Antibody Fv design against a plasmid stabilization system protein

The target was a plasmid stabilization system protein from Aeoliella mucimassa, or possibly one domain of it. The site spanned a helix near the N terminus, an adjoining stretch of strands and nearby loops, mixing hydrophobic side chains with charged ones.

Target sequence: MQNALGETLSQIERSPYLGEQYDHPKLHNVRRVLVNRYSNYSLYYQVNESSILVIRAIHNARQIDSALATPP

Starting Fv: VH: QVQLVESGPALVKPTQTLTLTCSFSGFSLDDDDVLLSWIRQPPGKALEWLALIWPADLTLYSSSLKTRLTISKDTSKSQVVLTMTNMDPVDTATYYCARQYNDDLFSYYPFDLWGRGTLVTVSS VL: QPVLTQPPSASGTPGQRVTISCSGSSSRIGRLPISWYQQVPGTAPKLLIYGNNKRPSGVPDRFSGSKSATSASLAISGLQSEDEADYYCAAYAISSSSGNVFGGGTKLTVL

Folding the sequences together gives this model.
Amino acid sequence: MQNALGETLSQIERSPYLGEQYDHPKLHNVRRVLVNRYSNYSLYYQVNESSILVIRAIHNARQIDSALATPP
Amino acid sequence: QVQLVESGPALVKPTQTLTLTCSFSGFSLDDDDVLLSWIRQPPGKALEWLALIWPADLTLYSSSLKTRLTISKDTSKSQVVLTMTNMDPVDTATYYCARQYNDDLFSYYPFDLWGRGTLVTVSS
Amino acid sequence: QPVLTQPPSASGTPGQRVTISCSGSSSRIGRLPISWYQQVPGTAPKLLIYGNNKRPSGVPDRFSGSKSATSASLAISGLQSEDEADYYCAAYAISSSSGNVFGGGTKLTVL
């Protein structure tokens, strides 16, 4: 059985550039997609060459830049 | 005080369903920075990740075991529940509940807090 | 999903430096953040290193981590008798088919 997060991950693994480009001040190649059936959440991921790296699933009302801030 | 406590220990017979409860305190699973996982360790063997749950009931499962596993949470009781069907003697292990916490972008959700573990024995 | 290989054992004497390696079955371990855990026999694992090389509060600075394109290492300097434990690396490997992946573990003996 495929759950909502698993379905979303399968989609971006198959099509890494499916997500909307997200311009962050310090992170590069970041994209986001709505989580299937959980449209109040976005999955943020980074695309590098042929692979993705999951960053976070974040509630859409949260302050996005601070939630993705680079550590000191 | 931040802690995790697994239910048990448990003795189950082959083919029965295991249900484990992780009771947590001192933090919330409504925080997007927090995940909770189940991990097991057969006697004398390595750690094996089983399942995780995110705040909005977003779940992932080990691919080899996903047809047998269900993870859920009950926020009103501050509990996460793991169910594993069709138990077999090879599933005998210590089962751990562990928190994954991401306080910055480059933490990548390490297992920063572990329960003490609960022994599950599967024998006829 | 990656397989993480650790030597099954390591040893050292008090005061010495010991390293424990963690290598991936694929060349992609260099993209996966690595964490390290200490497990004293009979107890739960404890986080030592996260994000390849960061120490949580309360972990002595004699524990350090490093990572290359093909492997990760945990170094323990000033070895103490209480460091005798099992050590596990783990890779952050969240995907449609997996979560984190653990190495096979290394038993460290302090002579």

All binding effects described here came from predicted structures, and none was measured in the laboratory. Residues are numbered sequentially along each chain, without an antibody numbering scheme. Binder residues are marked heavy or light, and all others belong to the target. Each candidate was made from, and compared with, the template, meaning the best design up to that point.

The first candidate combined heavy L105Y + light R31Q. Heavy L105, in CDR-H3, lay against target L27, L68 and A69, and light R31, in CDR-L1, formed a salt bridge with E49. The pair was predicted to be harmless but no improvement, and was not kept. The tyrosine lay against R56, A67 and L68, while the glutamine only grazed N48, S51 and L53. Light I94 gained contact with L9, so new packing may have offset the loss of the salt bridge and of hydrogen bonds to the R56 and V54 backbone.

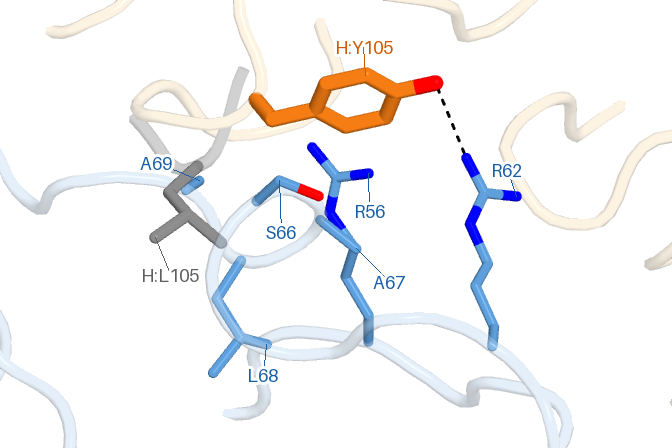
Heavy L105Y near target R56, A67 and L68, with the old binder laid onto the new pose, the old side chain in gray, the new one in orange and target residues in blue. Only one of the repeated predictions is pictured each time, with dashes for its possible hydrogen bonds; some don't hold up in repeat predictions, and the text doesn't count them.

Next came heavy D104I + light S95P. The aspartate rested against target P71, and the serine, in CDR-L3, brushed L9 and E13. The calculation strongly disfavored this candidate, and it could not be placed reliably. Proline may have distorted the loop beside light S96, which hydrogen-bonded to E13, but the loss of charge in CDR-H3 could also have been responsible.

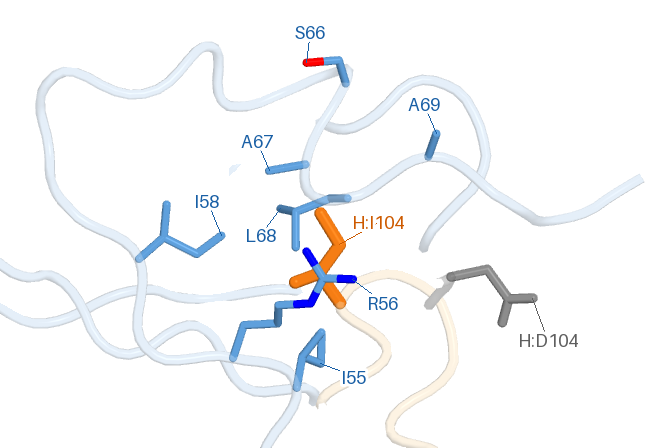
Heavy D104I near target R56, L68 and A69, with the variant laid onto the earlier pose.

Heavy D33Y + heavy L58F + light P33L + light S96N changed several loops at once. Heavy D33 formed salt bridges with R56 and R62, heavy L58 sat against L5, V35 and Y38, and light P33 grazed L53. Light S96 touched L9 and S10 and hydrogen-bonded to E13. Binding was predicted to be much weaker. No dependable pose emerged, and the blame could not be assigned to any one mutation.

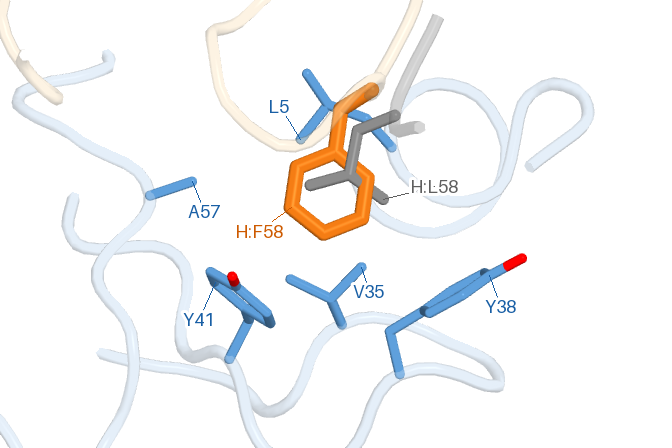
Heavy L58F with target L5, V35, Y38 and Y41.

In heavy L60I + heavy Y108S, the original leucine covered target L5 and L9 on the helix, and the tyrosine leaned on L53. The modelled interface deteriorated. Isoleucine reached only L5, serine made no lasting contact, and light Y92 lost its hold on V54. Both mutations gave up hydrophobic contact, which probably outweighed the new contacts from light R28 and light I94.

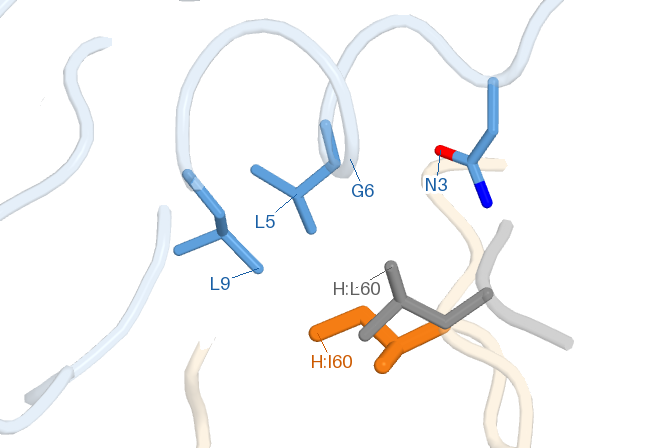
Heavy L60I with target L5, G6 and L9.

Heavy L60V then changed that CDR-H2 leucine, the partner of L5 and L9, on its own. It was expected to hurt, and the pose became uncertain. Valine is shorter and branches closer to the backbone, so it probably could not span the helix leucines.

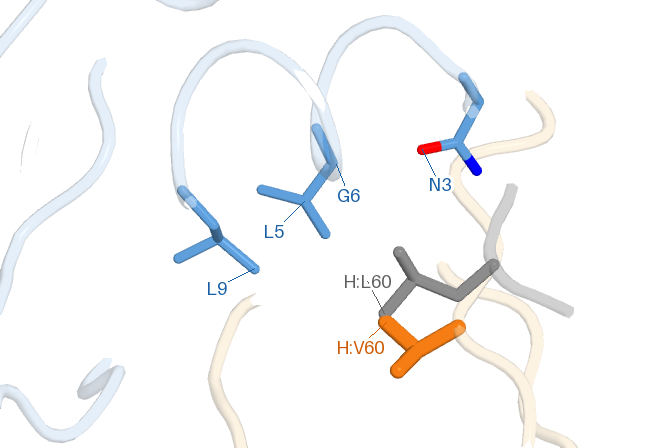
Heavy L60V with target L5, G6 and L9.

Heavy L58N put a polar amide in place of the leucine that met L5, V35 and Y38. Predicted binding fell sharply, and the model settled on no trustworthy arrangement. Asparagine is close to leucine in size, suggesting that this patch needed a nonpolar partner.

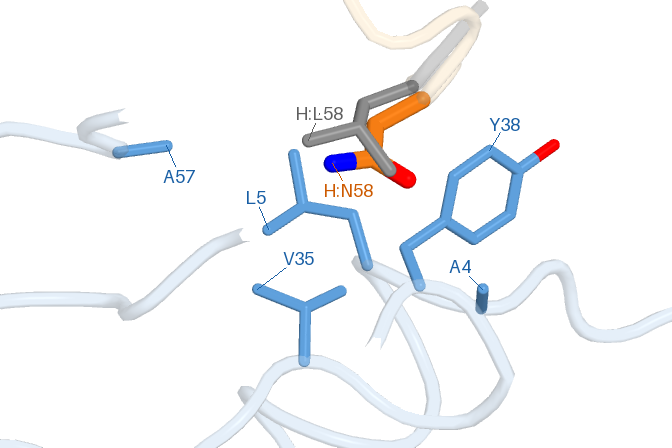
Heavy L58N near target L5, V35 and Y38, with the variant laid onto the earlier pose.

The following candidate was heavy L60G + heavy F106Y. The leucine contacted L5 and L9, while the phenylalanine lay against L27 and T70. This combination was predicted to be very harmful and gave no reliable pose. Removing the leucine side chain was a plausible cause, given the valine result, though the added hydroxyl was never tested separately.

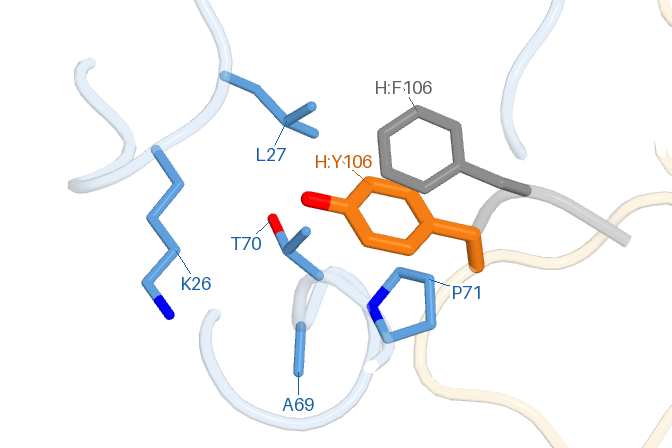
Heavy F106Y near target K26, L27 and T70, with the variant laid onto the earlier pose.

Heavy L58W offered a large aromatic ring where leucine had touched L5, V35 and Y38. The calculation was indifferent, and the template stayed. Tryptophan retained only L5, while heavy A56 lost Y41 and heavy L60 lost L9. Together with the asparagine result, this suggested that hydrophobic character mattered more here than exact shape.

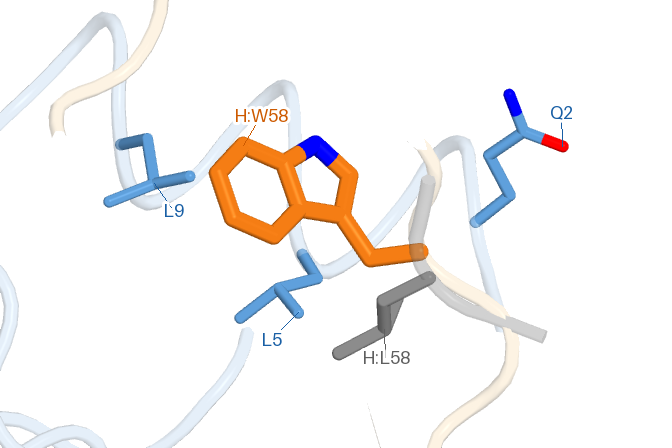
Heavy L58W with target Q2, L5 and L9, the old binder laid onto the new pose.

Light R28L replaced a CDR-L1 arginine that only skimmed target S51. It was expected neither to help nor to hurt, and was set aside. The leucine found no stable partner, although light L32 gained contact with L53. The position was apparently too peripheral to matter much.

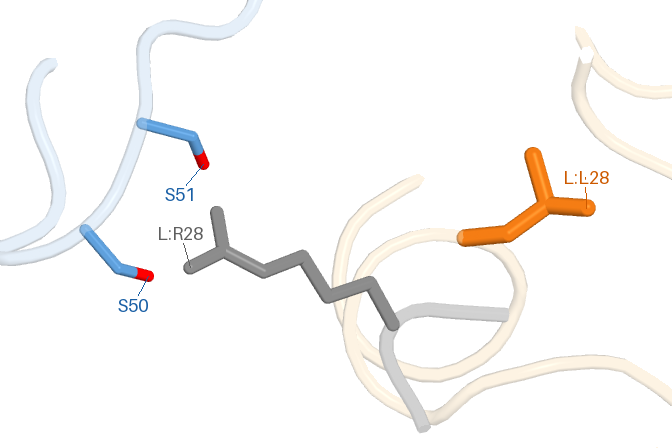
Light R28L beside target S50 and S51.

Heavy P55S altered a CDR-H2 proline in glancing contact with Y41. The candidate was predicted to bind more tightly and became the template. Serine touched Y41 just as lightly, so the contacts did not explain the gain. Releasing proline's backbone constraint may have let the loop settle better.

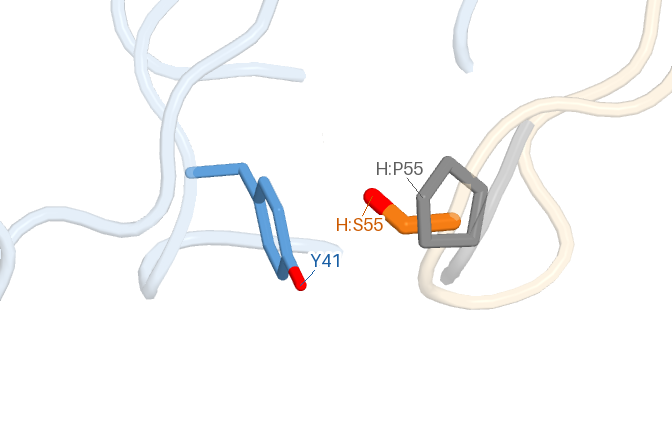
Heavy P55S beside target Y41.

On this template, heavy L60V + light Y92L shortened the partner of L5 and L9 and replaced a tyrosine that covered L53 and V54 and hydrogen-bonded to the V54 backbone. The pair was heavily disfavored by the calculation, with no credible pose. The valine had already been unfavorable alone, and losing the tyrosine's ring and hydroxyl may have compounded that.

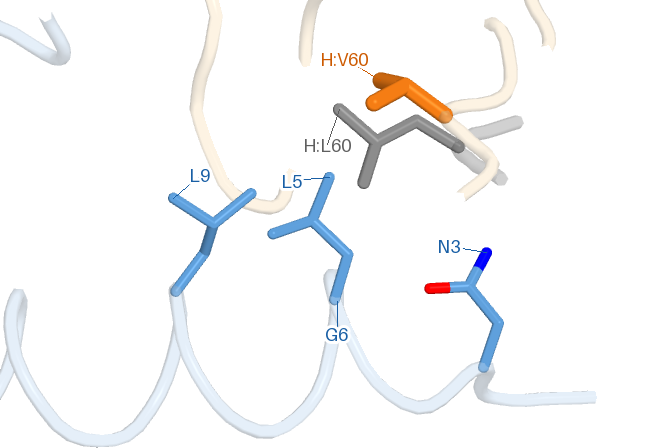
Heavy L60V with target N3, L5 and L9.

Heavy S107P changed a CDR-H3 serine that had no persistent contact with the target. Predicted binding was essentially unchanged, so the template was retained. Proline settled against L53 and I55, heavy F106 reached L53, and heavy L105 reached H24 and K26. Meanwhile CDR-H2 lost contacts with R56, Y38 and L5, so gains in one loop seemed to be paid for in another.

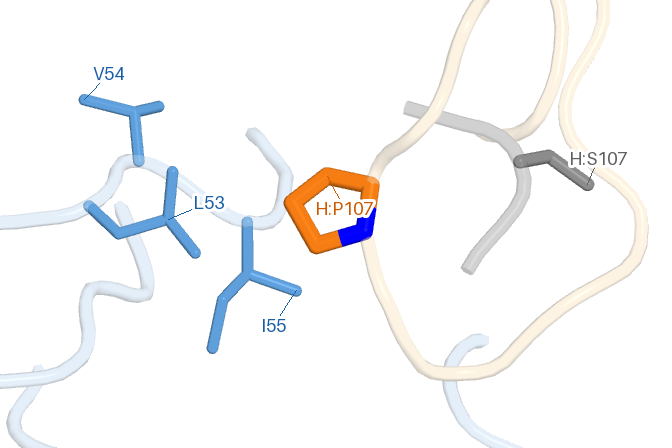
Heavy S107P with target L53, V54 and I55, the old binder laid onto the new pose.

Another candidate carried heavy D33N + heavy T59V + heavy N102D + light Y92F. Heavy D33 paired with R56 and R62, heavy T59 hydrogen-bonded to N3, heavy N102 hydrogen-bonded to R56, and light Y92 held L53 and V54. The modelled interface came out about level, and the set was not adopted. Heavy N33 hydrogen-bonded to R56 while heavy D102 took over the salt bridge, which may have compensated for the lost charge. Heavy V59 still rested on N3, but light F92 merely brushed V54.

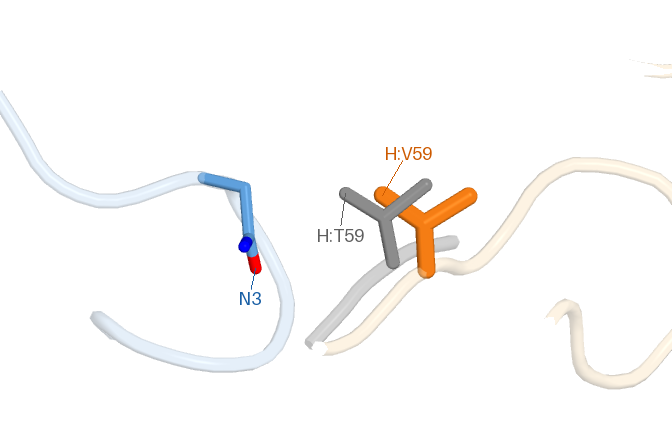
Heavy T59V beside target N3.

Light S96G removed the serine side chain at a position that touched L9 and S10 and hydrogen-bonded to E13 through both side chain and backbone. It was expected to hurt badly. Glycine kept only the backbone bond, and heavy L58 and heavy L60 both lost L5. The serine probably anchored CDR-L3 to the helix, with its hydroxyl suiting the glutamate, and glycine may also have loosened the loop.

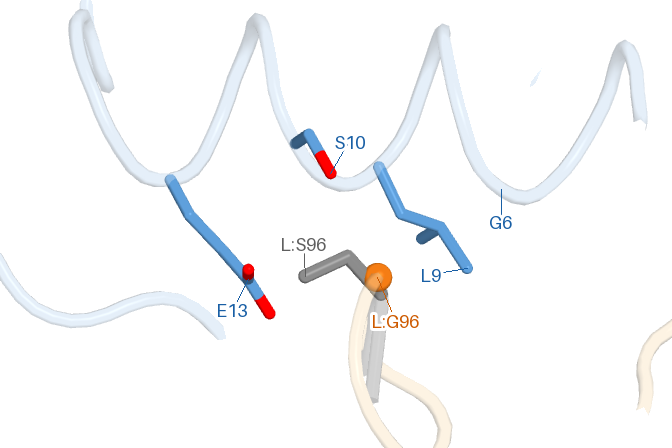
Light S96G with target L9, S10 and E13.

Heavy T59V + heavy Y61F + heavy S107P + light A93M came next. The threonine hydrogen-bonded to N3 and the tyrosine grazed it, while the serine and alanine had no consistent target partners. The calculation favored this set, making it the template. Proline again met L53 and I55, and heavy F106 gained L53. Heavy V59 and heavy F61 made only faint contacts and light M93 none that lasted, while CDR-H1 lost the hydrogen bond to H59 and the heavy D33 salt bridge to R62. Hydrophobic packing on the strand may have contributed, but the proline alone had been neutral, so no single mutation could be credited.

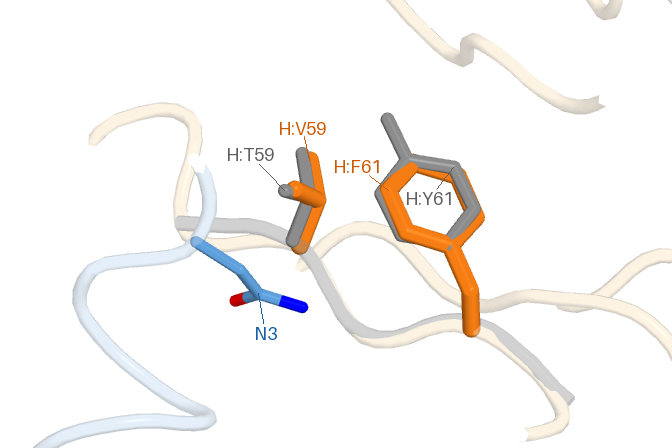
Heavy T59V + heavy Y61F beside target N3.

Heavy D33T + heavy L35I changed CDR-H1, where the aspartate still formed a salt bridge with R56 and the leucine did not regularly touch the target. The modelled interface improved, and both mutations were carried forward. Threonine only skimmed R56 and isoleucine stayed out of contact, but heavy D32 took up the salt bridge. Heavy S55 also gained packing and a backbone hydrogen bond with Y41, which heavy A56 no longer touched. The benefit was probably an indirect rearrangement, and the two mutations could not be separated.

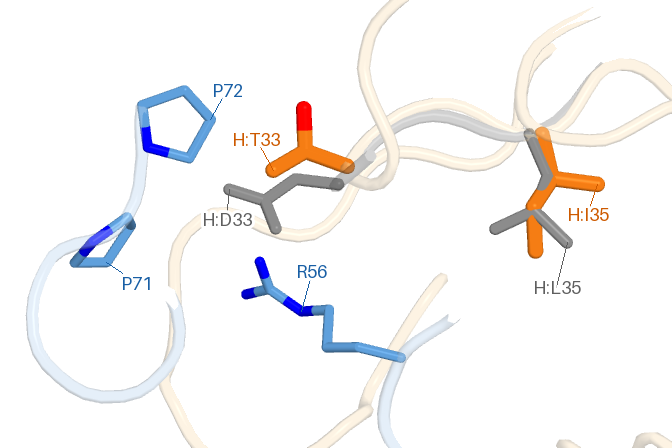
Heavy D33T + heavy L35I with target R56, P71 and P72.

That candidate was the best overall, carrying heavy D33T + L35I + P55S + T59V + Y61F + S107P and light A93M. It was predicted to bind much more tightly than the starting Fv, and its interface was modelled with confidence.

Final Fv: VH: QVQLVESGPALVKPTQTLTLTCSFSGFSLDDDTVILSWIRQPPGKALEWLALIWSADLVLFSSSLKTRLTISKDTSKSQVVLTMTNMDPVDTATYYCARQYNDDLFPYYPFDLWGRGTLVTVSS VL: QPVLTQPPSASGTPGQRVTISCSGSSSRIGRLPISWYQQVPGTAPKLLIYGNNKRPSGVPDRFSGSKSATSASLAISGLQSEDEADYYCAAYMISSSSGNVFGGGTKLTVL

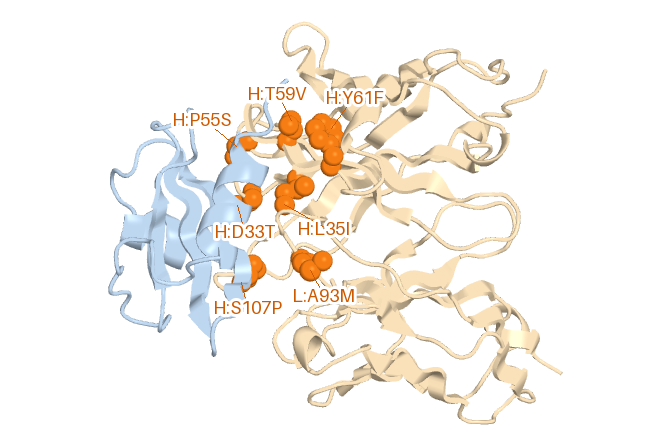
The whole final complex, with the target in pale blue, the binder in pale orange and side chains that differ from the start as orange spheres.

At the target helix, the predictions favored serine at light 96 to hydrogen-bond with E13 and leucine at heavy 60 against L9. They also favored a nonpolar side chain at heavy 58, which finally lay against Y38 and Y41, beside hydrogen bonds to Y41 from heavy S55 and heavy D57. The target's L53 to I55 strand was covered by the hydrophobic side chains of heavy W54, heavy F106, heavy P107, light Y92 and light I94, while heavy L105 met H24, K26, L27 and L68. Target R56 appeared to suit a nearby carboxylate, which could come from heavy 32, 33 or 102. The hydrogen bonds to N3 and the salt bridge to E49 seemed dispensable. The predictions argued against glycine at light 96, asparagine at heavy 58 and a shorter side chain at heavy 60.